Designing a minibinder against a translation initiation factor 3 domain

A phenylalanine in a loop distinguishes this site, lying among aliphatic and charged side chains from a neighbouring helix and strands. The target is a translation initiation factor 3 C-terminal domain-containing protein from Pentapetalae, and the binder is a helical minibinder of 94 residues.

Target sequence: MDLKELKMGYNIDVHDYSVRLKAAQKFLKDGDKVKVIVNLKGRENEFRAKAVELLKQFQIDVGELATLEGKNFKDRNMFIVLVPNKILLQKAQDQPKEND

Starting design: HKKKKEKKKKEKEKREKKIKKIEKKIRKLMKKAEKLIKKLEKGKSEKLEDEILDVFWDIFGYRRIMKKEDPKKGEKFEKEFKKLMDEFDEILNQ

Structure prediction before any mutation:
Amino acid sequence: MDLKELKMGYNIDVHDYSVRLKAAQKFLKDGDKVKVIVNLKGRENEFRAKAVELLKQFQIDVGELATLEGKNFKDRNMFIVLVPNKILLQKAQDQPKEND
Amino acid sequence: HKKKKEKKKKEKEKREKKIKKIEKKIRKLMKKAEKLIKKLEKGKSEKLEDEILDVFWDIFGYRRIMKKEDPKKGEKFEKEFKKLMDEFDEILNQ
Repeated sequence: MDLKELKMGYNIDVHDYSVRLKAAQKFLKDGDKVKVIVNLKGRENEFRAKAVELLKQFQIDVGELATLEGKNFKDRNMFIVLVPNKILLQKAQDQPKEND
Repeated sequence: HKKKKEKKKKEKEKREKKIKKIEKKIRKLMKKAEKLIKKLEKGKSEKLEDEILDVFWDIFGYRRIMKKEDPKKGEKFEKEFKKLMDEFDEILNQ
């Protein structure tokens, strides 16, 4: 289990957001943790609430693939950590049938 | 005819109950945010800032559900919530 990092600006466009969402879904399906980061620079303190909104939207869009392990809103390096849904990972279903 | 109308009525009532529960939760969270913002105005604190952002985190989640289930109410809550966010940002810029 590795920790993958995905970074975005608070004003990320729809295409770049979609690319990152698809990457997160792949990492989670592979069993990796995903740290989703919104970097705020300089005078971007007034956009902290927007960063929280973006991070919440990302968690919702990932949906059942993950559970929230933690979040940090304390400084300009704002992030959440998503972990693979343990129920999906703990189910091993690859057992071939023998008919002969 | 009457059976189909009765099923539609039951589904509408169930959806309205869901909307009312979400609305109640949002209003509680917005009151909590408002109280914390008033405390922040009287004395800035990193702890209060963090608490307010945690409440905003929850409001953003319920707002998205409300906008899907009742767009008119969702838009109303969006406007009210924007007022709280603007107040928060104004205090941080003092």

All structures and outcomes described here come from computation rather than measurement. At the outset, the binder's second helix lays L53, W57 and F60 against target V52, with the first two also touching the loop phenylalanine, F73. Each candidate is made from, and compared with, the best design so far, called the template. Mutated positions always belong to the binder.

1. F to N at position 60 and G to V at position 61 give a candidate far inferior by the score. In the template, F60 rests on target V52, E53 and K56, while G61 only grazes target K56 and I60. The candidate has no reliable docked structure. Losing the ring's nonpolar surface is a plausible cause, although the valine may contribute.

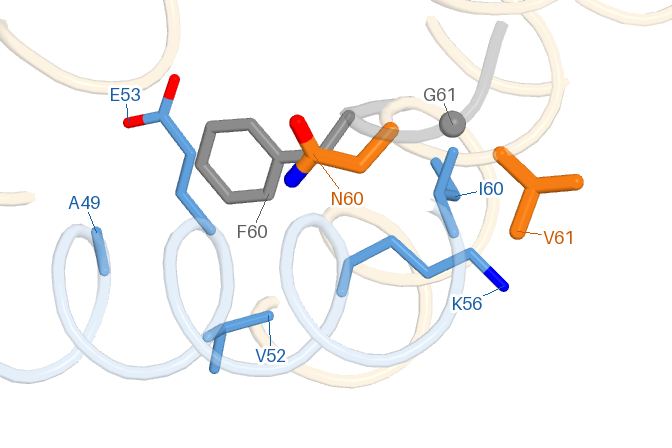
F to N at position 60 and G to V at position 61 near target V52, E53, K56 and I60, with old side chains gray, new ones orange and target residues blue. In every panel, a dashed line is a polar contact in that particular model; some don't hold up in repeat predictions, and the text doesn't count them.

2. Changing E to K at position 49 and L to A at position 53 is expected to reduce affinity. The salt bridge from E49 to target R48 gives way to a contact between two positive side chains. Alanine keeps the leucine's contact with target F73 but reaches neither R48 nor V52. Either loss could be responsible.

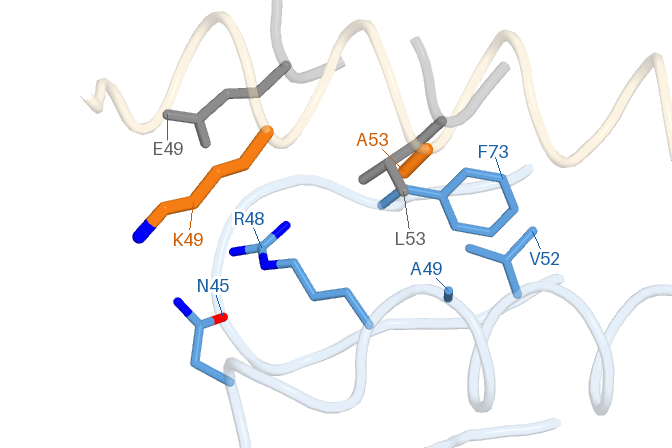
E to K at position 49 and L to A at position 53, with target R48, V52 and F73.

3. With D to E at position 54 and F to K at position 60, the candidate is expected to be a much weaker binder. It cannot be placed on the target with confidence. The mutations lengthen the acid that pairs with target K71 and put a positive charge where the ring lay against target V52 and K56, so position 60 is again suspect.

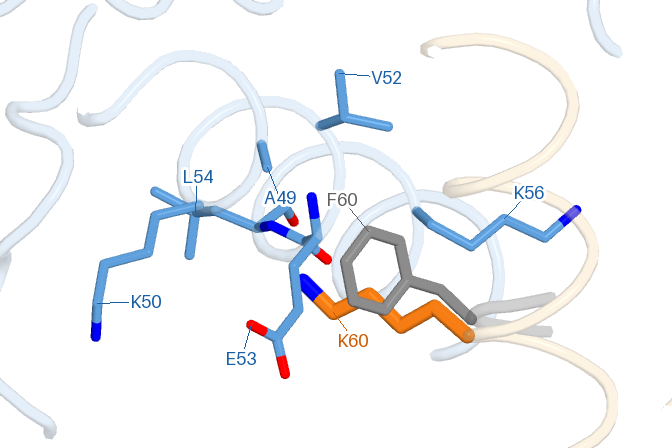
F to K at position 60, overlaid on the template's pose beside target V52, E53 and K56.

4. G to T at position 61 leaves the score about level. Threonine adds a hydrogen bond to target K56, and on the third helix binder F88 and N93 gain contacts with target A49 and E46, respectively. Position 61 evidently has room for a small branched side chain, but the added contacts bring no net benefit and the template stays.

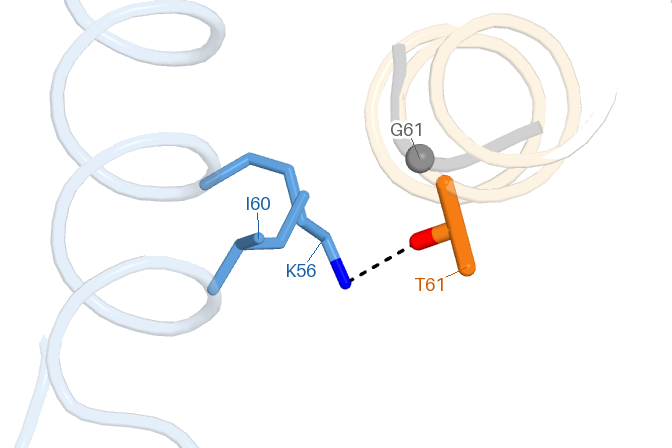
G to T at position 61, with target K56 and I60.

5. K to G at position 7 and W to F at position 57 make little difference to predicted affinity. Position 7, on the first helix, has no lasting contact with the target. Phenylalanine gives up target Q59 but still meets V52, L55, K56, L68, K71, F73 and I80, suggesting that a single ring suffices for this largely hydrophobic patch. Neither mutation is kept.

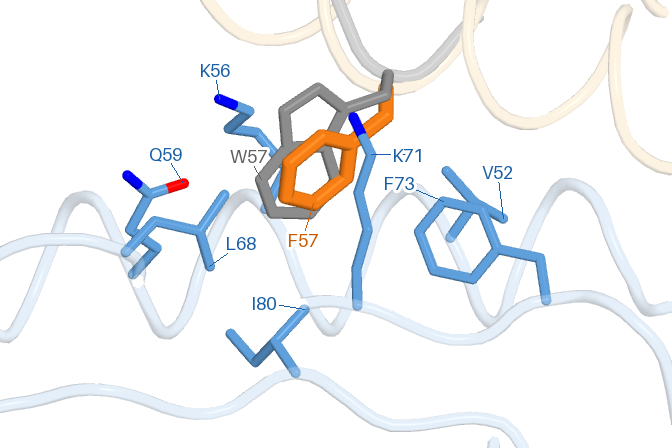
W to F at position 57 among target V52, K56, Q59, L68, K71, F73 and I80.

6. D to N at position 54, together with F to L at position 56, is expected to enhance affinity. Asparagine exchanges the salt bridge to target K71 for a hydrogen bond and also lies against F73, where a neutral amide may be easier to bury than an acid. Leucine only brushes target A49 and V52, whereas the phenylalanine packed against A49. Credit cannot be divided, and both mutations enter the template.

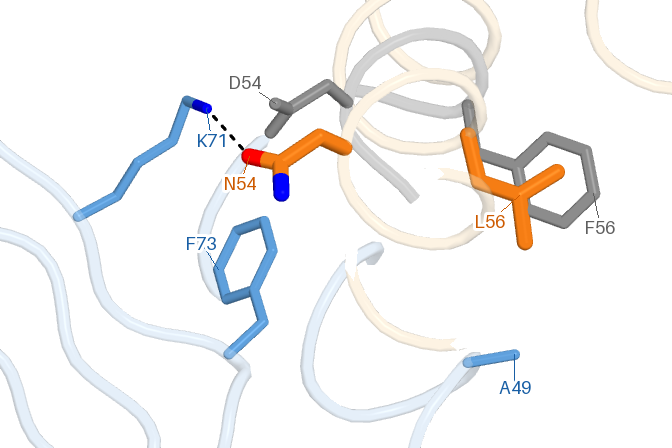
D to N at position 54 and F to L at position 56, with target A49, K71 and F73.

7. The candidate carrying E to Y at position 46, D to Q at position 50 and F to T at position 88 scores much like the template. Position 46 makes no steady contact, and glutamine trades target K74 for glancing contacts with R48 and F73. Binder T88, M85 and D89 engage target A49, K50 and F47, respectively, and D89 hydrogen-bonds to the target's R48 backbone, while binder L92 leaves target N45. Gains and losses may cancel, and the template stands.

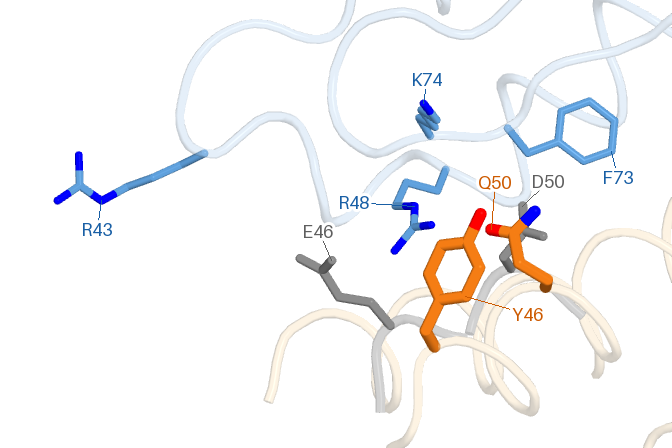
D to Q at position 50 and E to Y at position 46, with target R48, F73 and K74.

8. G to W at position 61 and R to L at position 64 are expected to reduce affinity sharply. No dependable binding arrangement emerges. Leucine cannot reproduce the arginine's salt bridge with target D61, and tryptophan may be too large for a position so near target K56 and I60, even though threonine fits there.

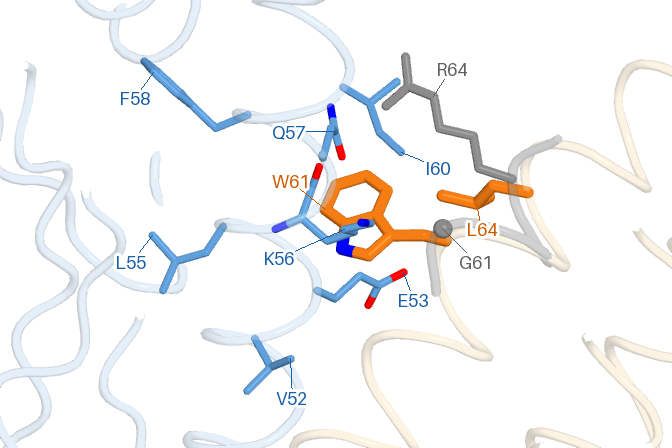
G to W at position 61 and R to L at position 64, overlaid on the template's pose near target K56, Q57 and I60.

9. R to H at position 64 proves superior by the score. Histidine preserves the contact with target I60 and gives up the salt bridge to D61. That bridge is therefore dispensable, which makes crowding by tryptophan a likelier explanation for candidate 8. A compact polar ring may suit this edge of the site better than a long, flexible arginine. H64 joins the template.

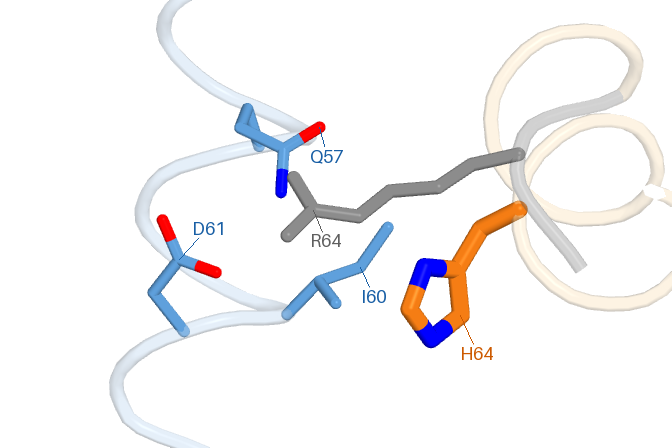
R to H at position 64, with target Q57, I60 and D61.

10. Combining D to N at position 50 with L to M at position 92 yields what is expected to be a stronger binder. Asparagine lies against target K74 as aspartate did, while methionine meets target N45 where leucine met E46. Its unbranched chain may adapt better to this loop, but such modest shifts do not clearly explain the gain. Both mutations are carried forward.

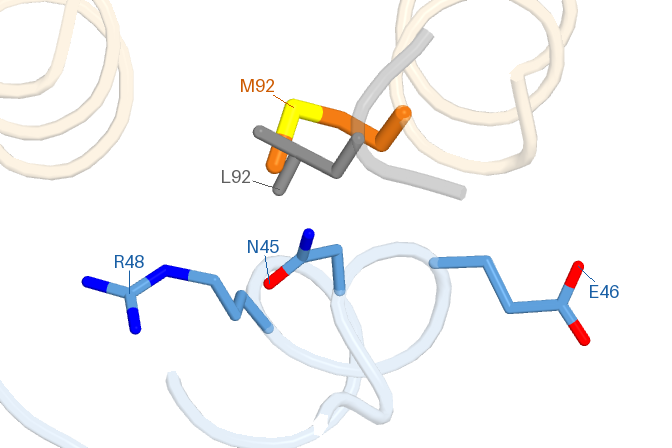
L to M at position 92, with target N45, E46 and R48.

11. D to N at position 89 and N to A at position 93 are expected to enhance affinity. The contacts are unchanged: position 89 skims target E46 and A49, and position 93 rests on E46. Removing a negative charge near that glutamate may ease repulsion, and alanine generally favours a helix. This candidate becomes the template.

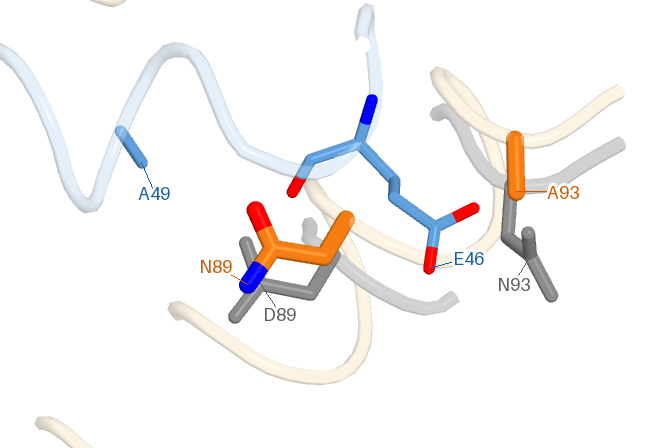
D to N at position 89 and N to A at position 93, with target E46 and A49.

12. F to E at position 60 is inferior by the score. Glutamate still touches target E53 and K56 but loses V52, and it brings its charge close to that of E53. Binder R63 loses its salt bridge to target E53, although binder E49 gains one to target R48. This single mutation supports the inference from candidates 1 and 3 that position 60 prefers a nonpolar side chain.

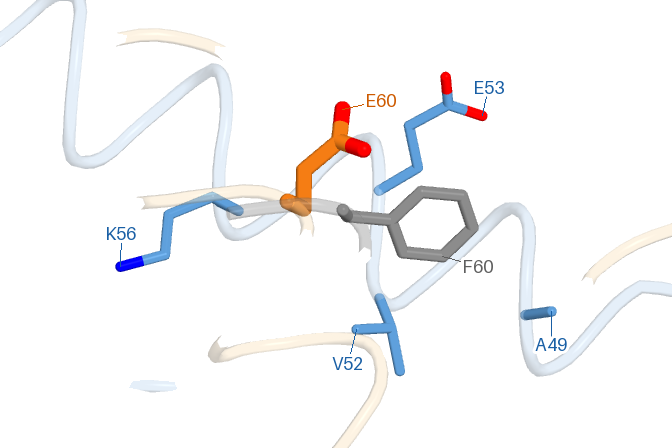
F to E at position 60, with target V52, E53 and K56.

13. E to A at position 13, W to F at position 57 and F to I at position 81 produce a candidate expected to be a stronger binder. Phenylalanine lets go of target L55 and Q59 but retains V52, K56, L68, K71, F73 and I80. Positions 13 and 81 have no steady target contact. Since F57 brought no gain in candidate 5, the benefit may lie in the binder's own fold or the altered background; the contacts do not explain it. The template takes all three mutations.

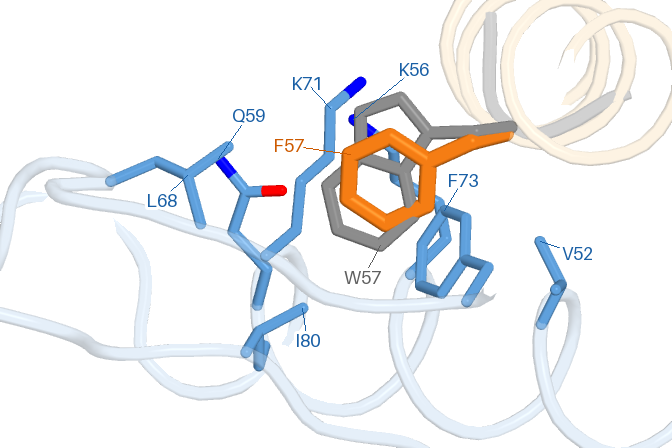
W to F at position 57, with target V52, K56, Q59, L68, K71, F73 and I80.

14. For L to W at position 53 with H to I at position 64, the expectation is a weaker binder. Tryptophan adds target N45 and A49 to the leucine's partners, and isoleucine adds target Q57. Binder F57 gains target L55, and binder N89 hydrogen-bonds to target N45. However, binder F60 loses target K56, and binder M85 and F88 both lose target A49. The large ring may displace its neighbours, although replacing histidine could also be costly.

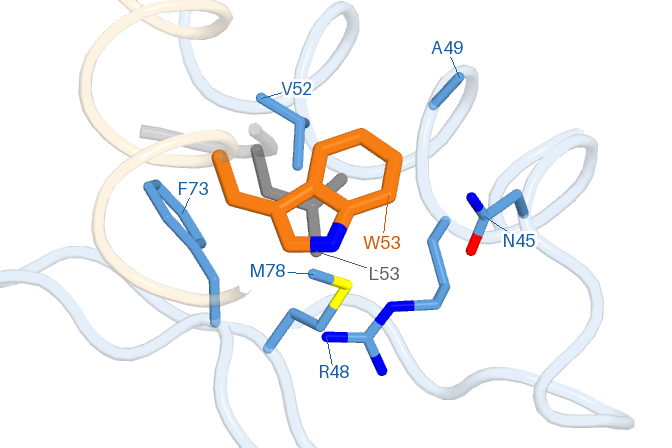
L to W at position 53, with target N45, R48, A49, V52 and F73.

15. F to Y at position 57 is neutral by the score. Tyrosine keeps the phenylalanine's partners, recovers target L55 and hydrogen-bonds to target Q59. The aromatic ring appears to matter more than a polar link at the rim of the patch, and the template retains F57.

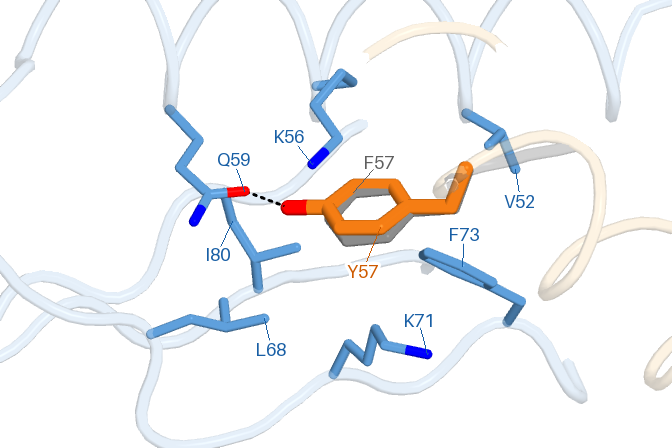
F to Y at position 57, with target V52, K56, Q59, K71 and F73.

16. A large reduction in affinity is expected from F to K at position 60 with M to E at position 92. The model finds no convincing placement for the binder. Charges replace the nonpolar groups that met target V52, E53 and K56 at position 60 and target N45 at position 92. Lysine is shared with candidate 3, which implicates it without clearing the glutamate.

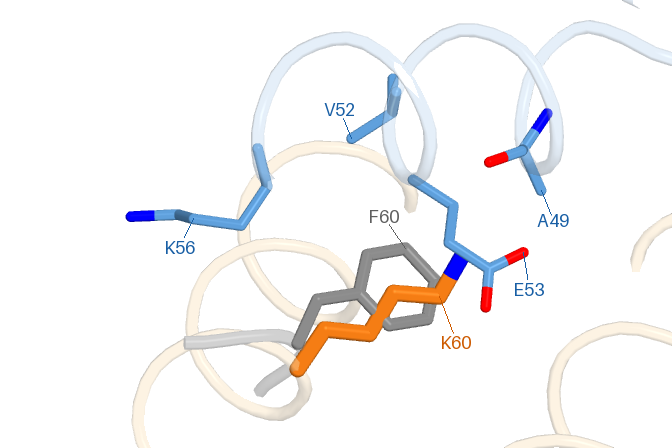
F to K at position 60, overlaid on the template's pose near target A49, V52, E53 and K56.

17. Predicted affinity holds about steady after I to T at position 37 and M to L at position 85. Position 37 has no persistent target contact, and leucine only grazes the target A49 against which methionine packed. Close packing there seems not to be essential. The template is unchanged.

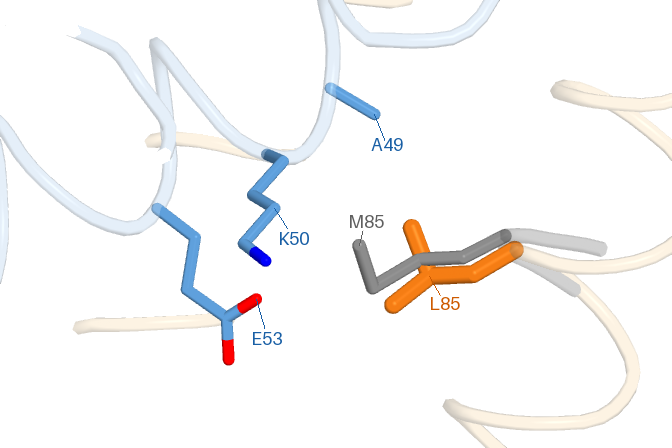
M to L at position 85, with target A49, K50 and E53.

18. L to S at position 53, F to V at position 60 and N to Q at position 89 together score on a par with the template. Serine keeps only target F73, valine keeps target E53 and K56 but not V52, and glutamine reaches target F47. Binder N50, F57 and M85 gain target F73, L55 and E53, respectively, perhaps in compensation. A small residue at 53 is thus tolerable here, casting suspicion on K49 in candidate 2, and nonpolar character at 60 may matter more than reaching V52. These mutations are not adopted.

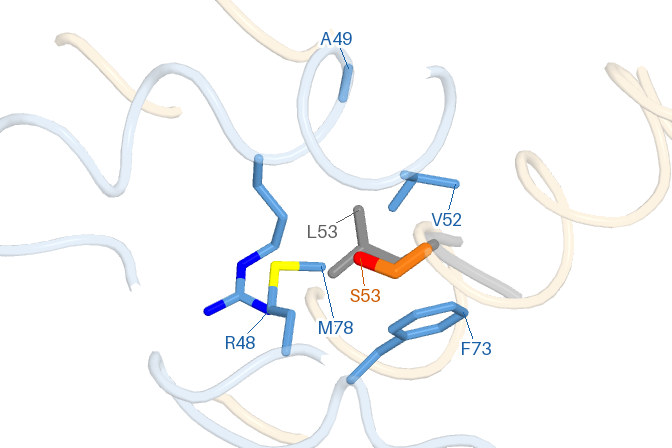
L to S at position 53, with target R48, A49, V52 and F73.

The best design is candidate 13, which accumulates the mutations of candidates 6, 9, 10, 11 and 13. It is far superior to the starting design by the score, and its interface is predicted with confidence.

Final design: HKKKKEKKKKEKAKREKKIKKIEKKIRKLMKKAEKLIKKLEKGKSEKLENEILNVLFDIFGYRHIMKKEDPKKGEKFEKEIKKLMDEFNEIMAQ

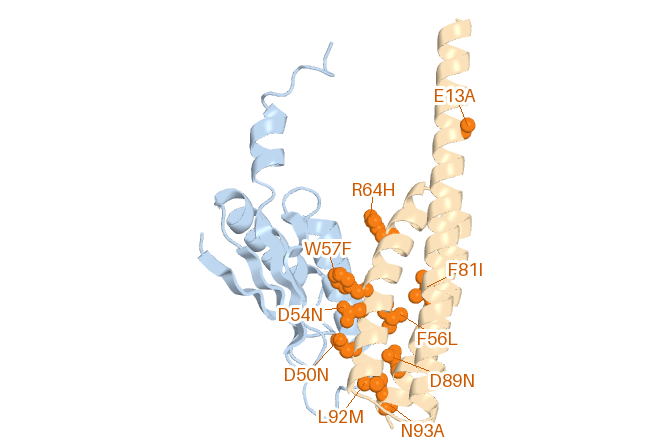
The final complex, with the target pale blue, the binder pale orange and side chains that differ from the start as orange spheres.

The predictions favour an interface carried by the binder's second helix. Position 57 sets an aromatic ring, whether F, Y or W, against target V52, L68, F73 and I80 and the flanking lysines. Position 60 needs a nonpolar side chain beside target E53 and K56, with phenylalanine retained and valine tolerated in one combination. Leucine at 53 spans target R48, V52 and F73, while R63 pairs with target E53. Histidine at 64, against target I60, is the only improvement isolated by a single mutation.

Around this core, the predictions favour asparagine over aspartate at 50, 54 and 89, though each arrives with a second mutation. The third helix adds nonpolar support, with M85 and F88 on target A49, M92 on target N45 and A93 on target E46. Polar or charged residues at 60 are best avoided. Tryptophan at 53 or 61 and lysine at 49 also warrant caution, although none is tested alone. Extra hydrogen bonds to target K56 or Q59 bring no predicted gain by themselves.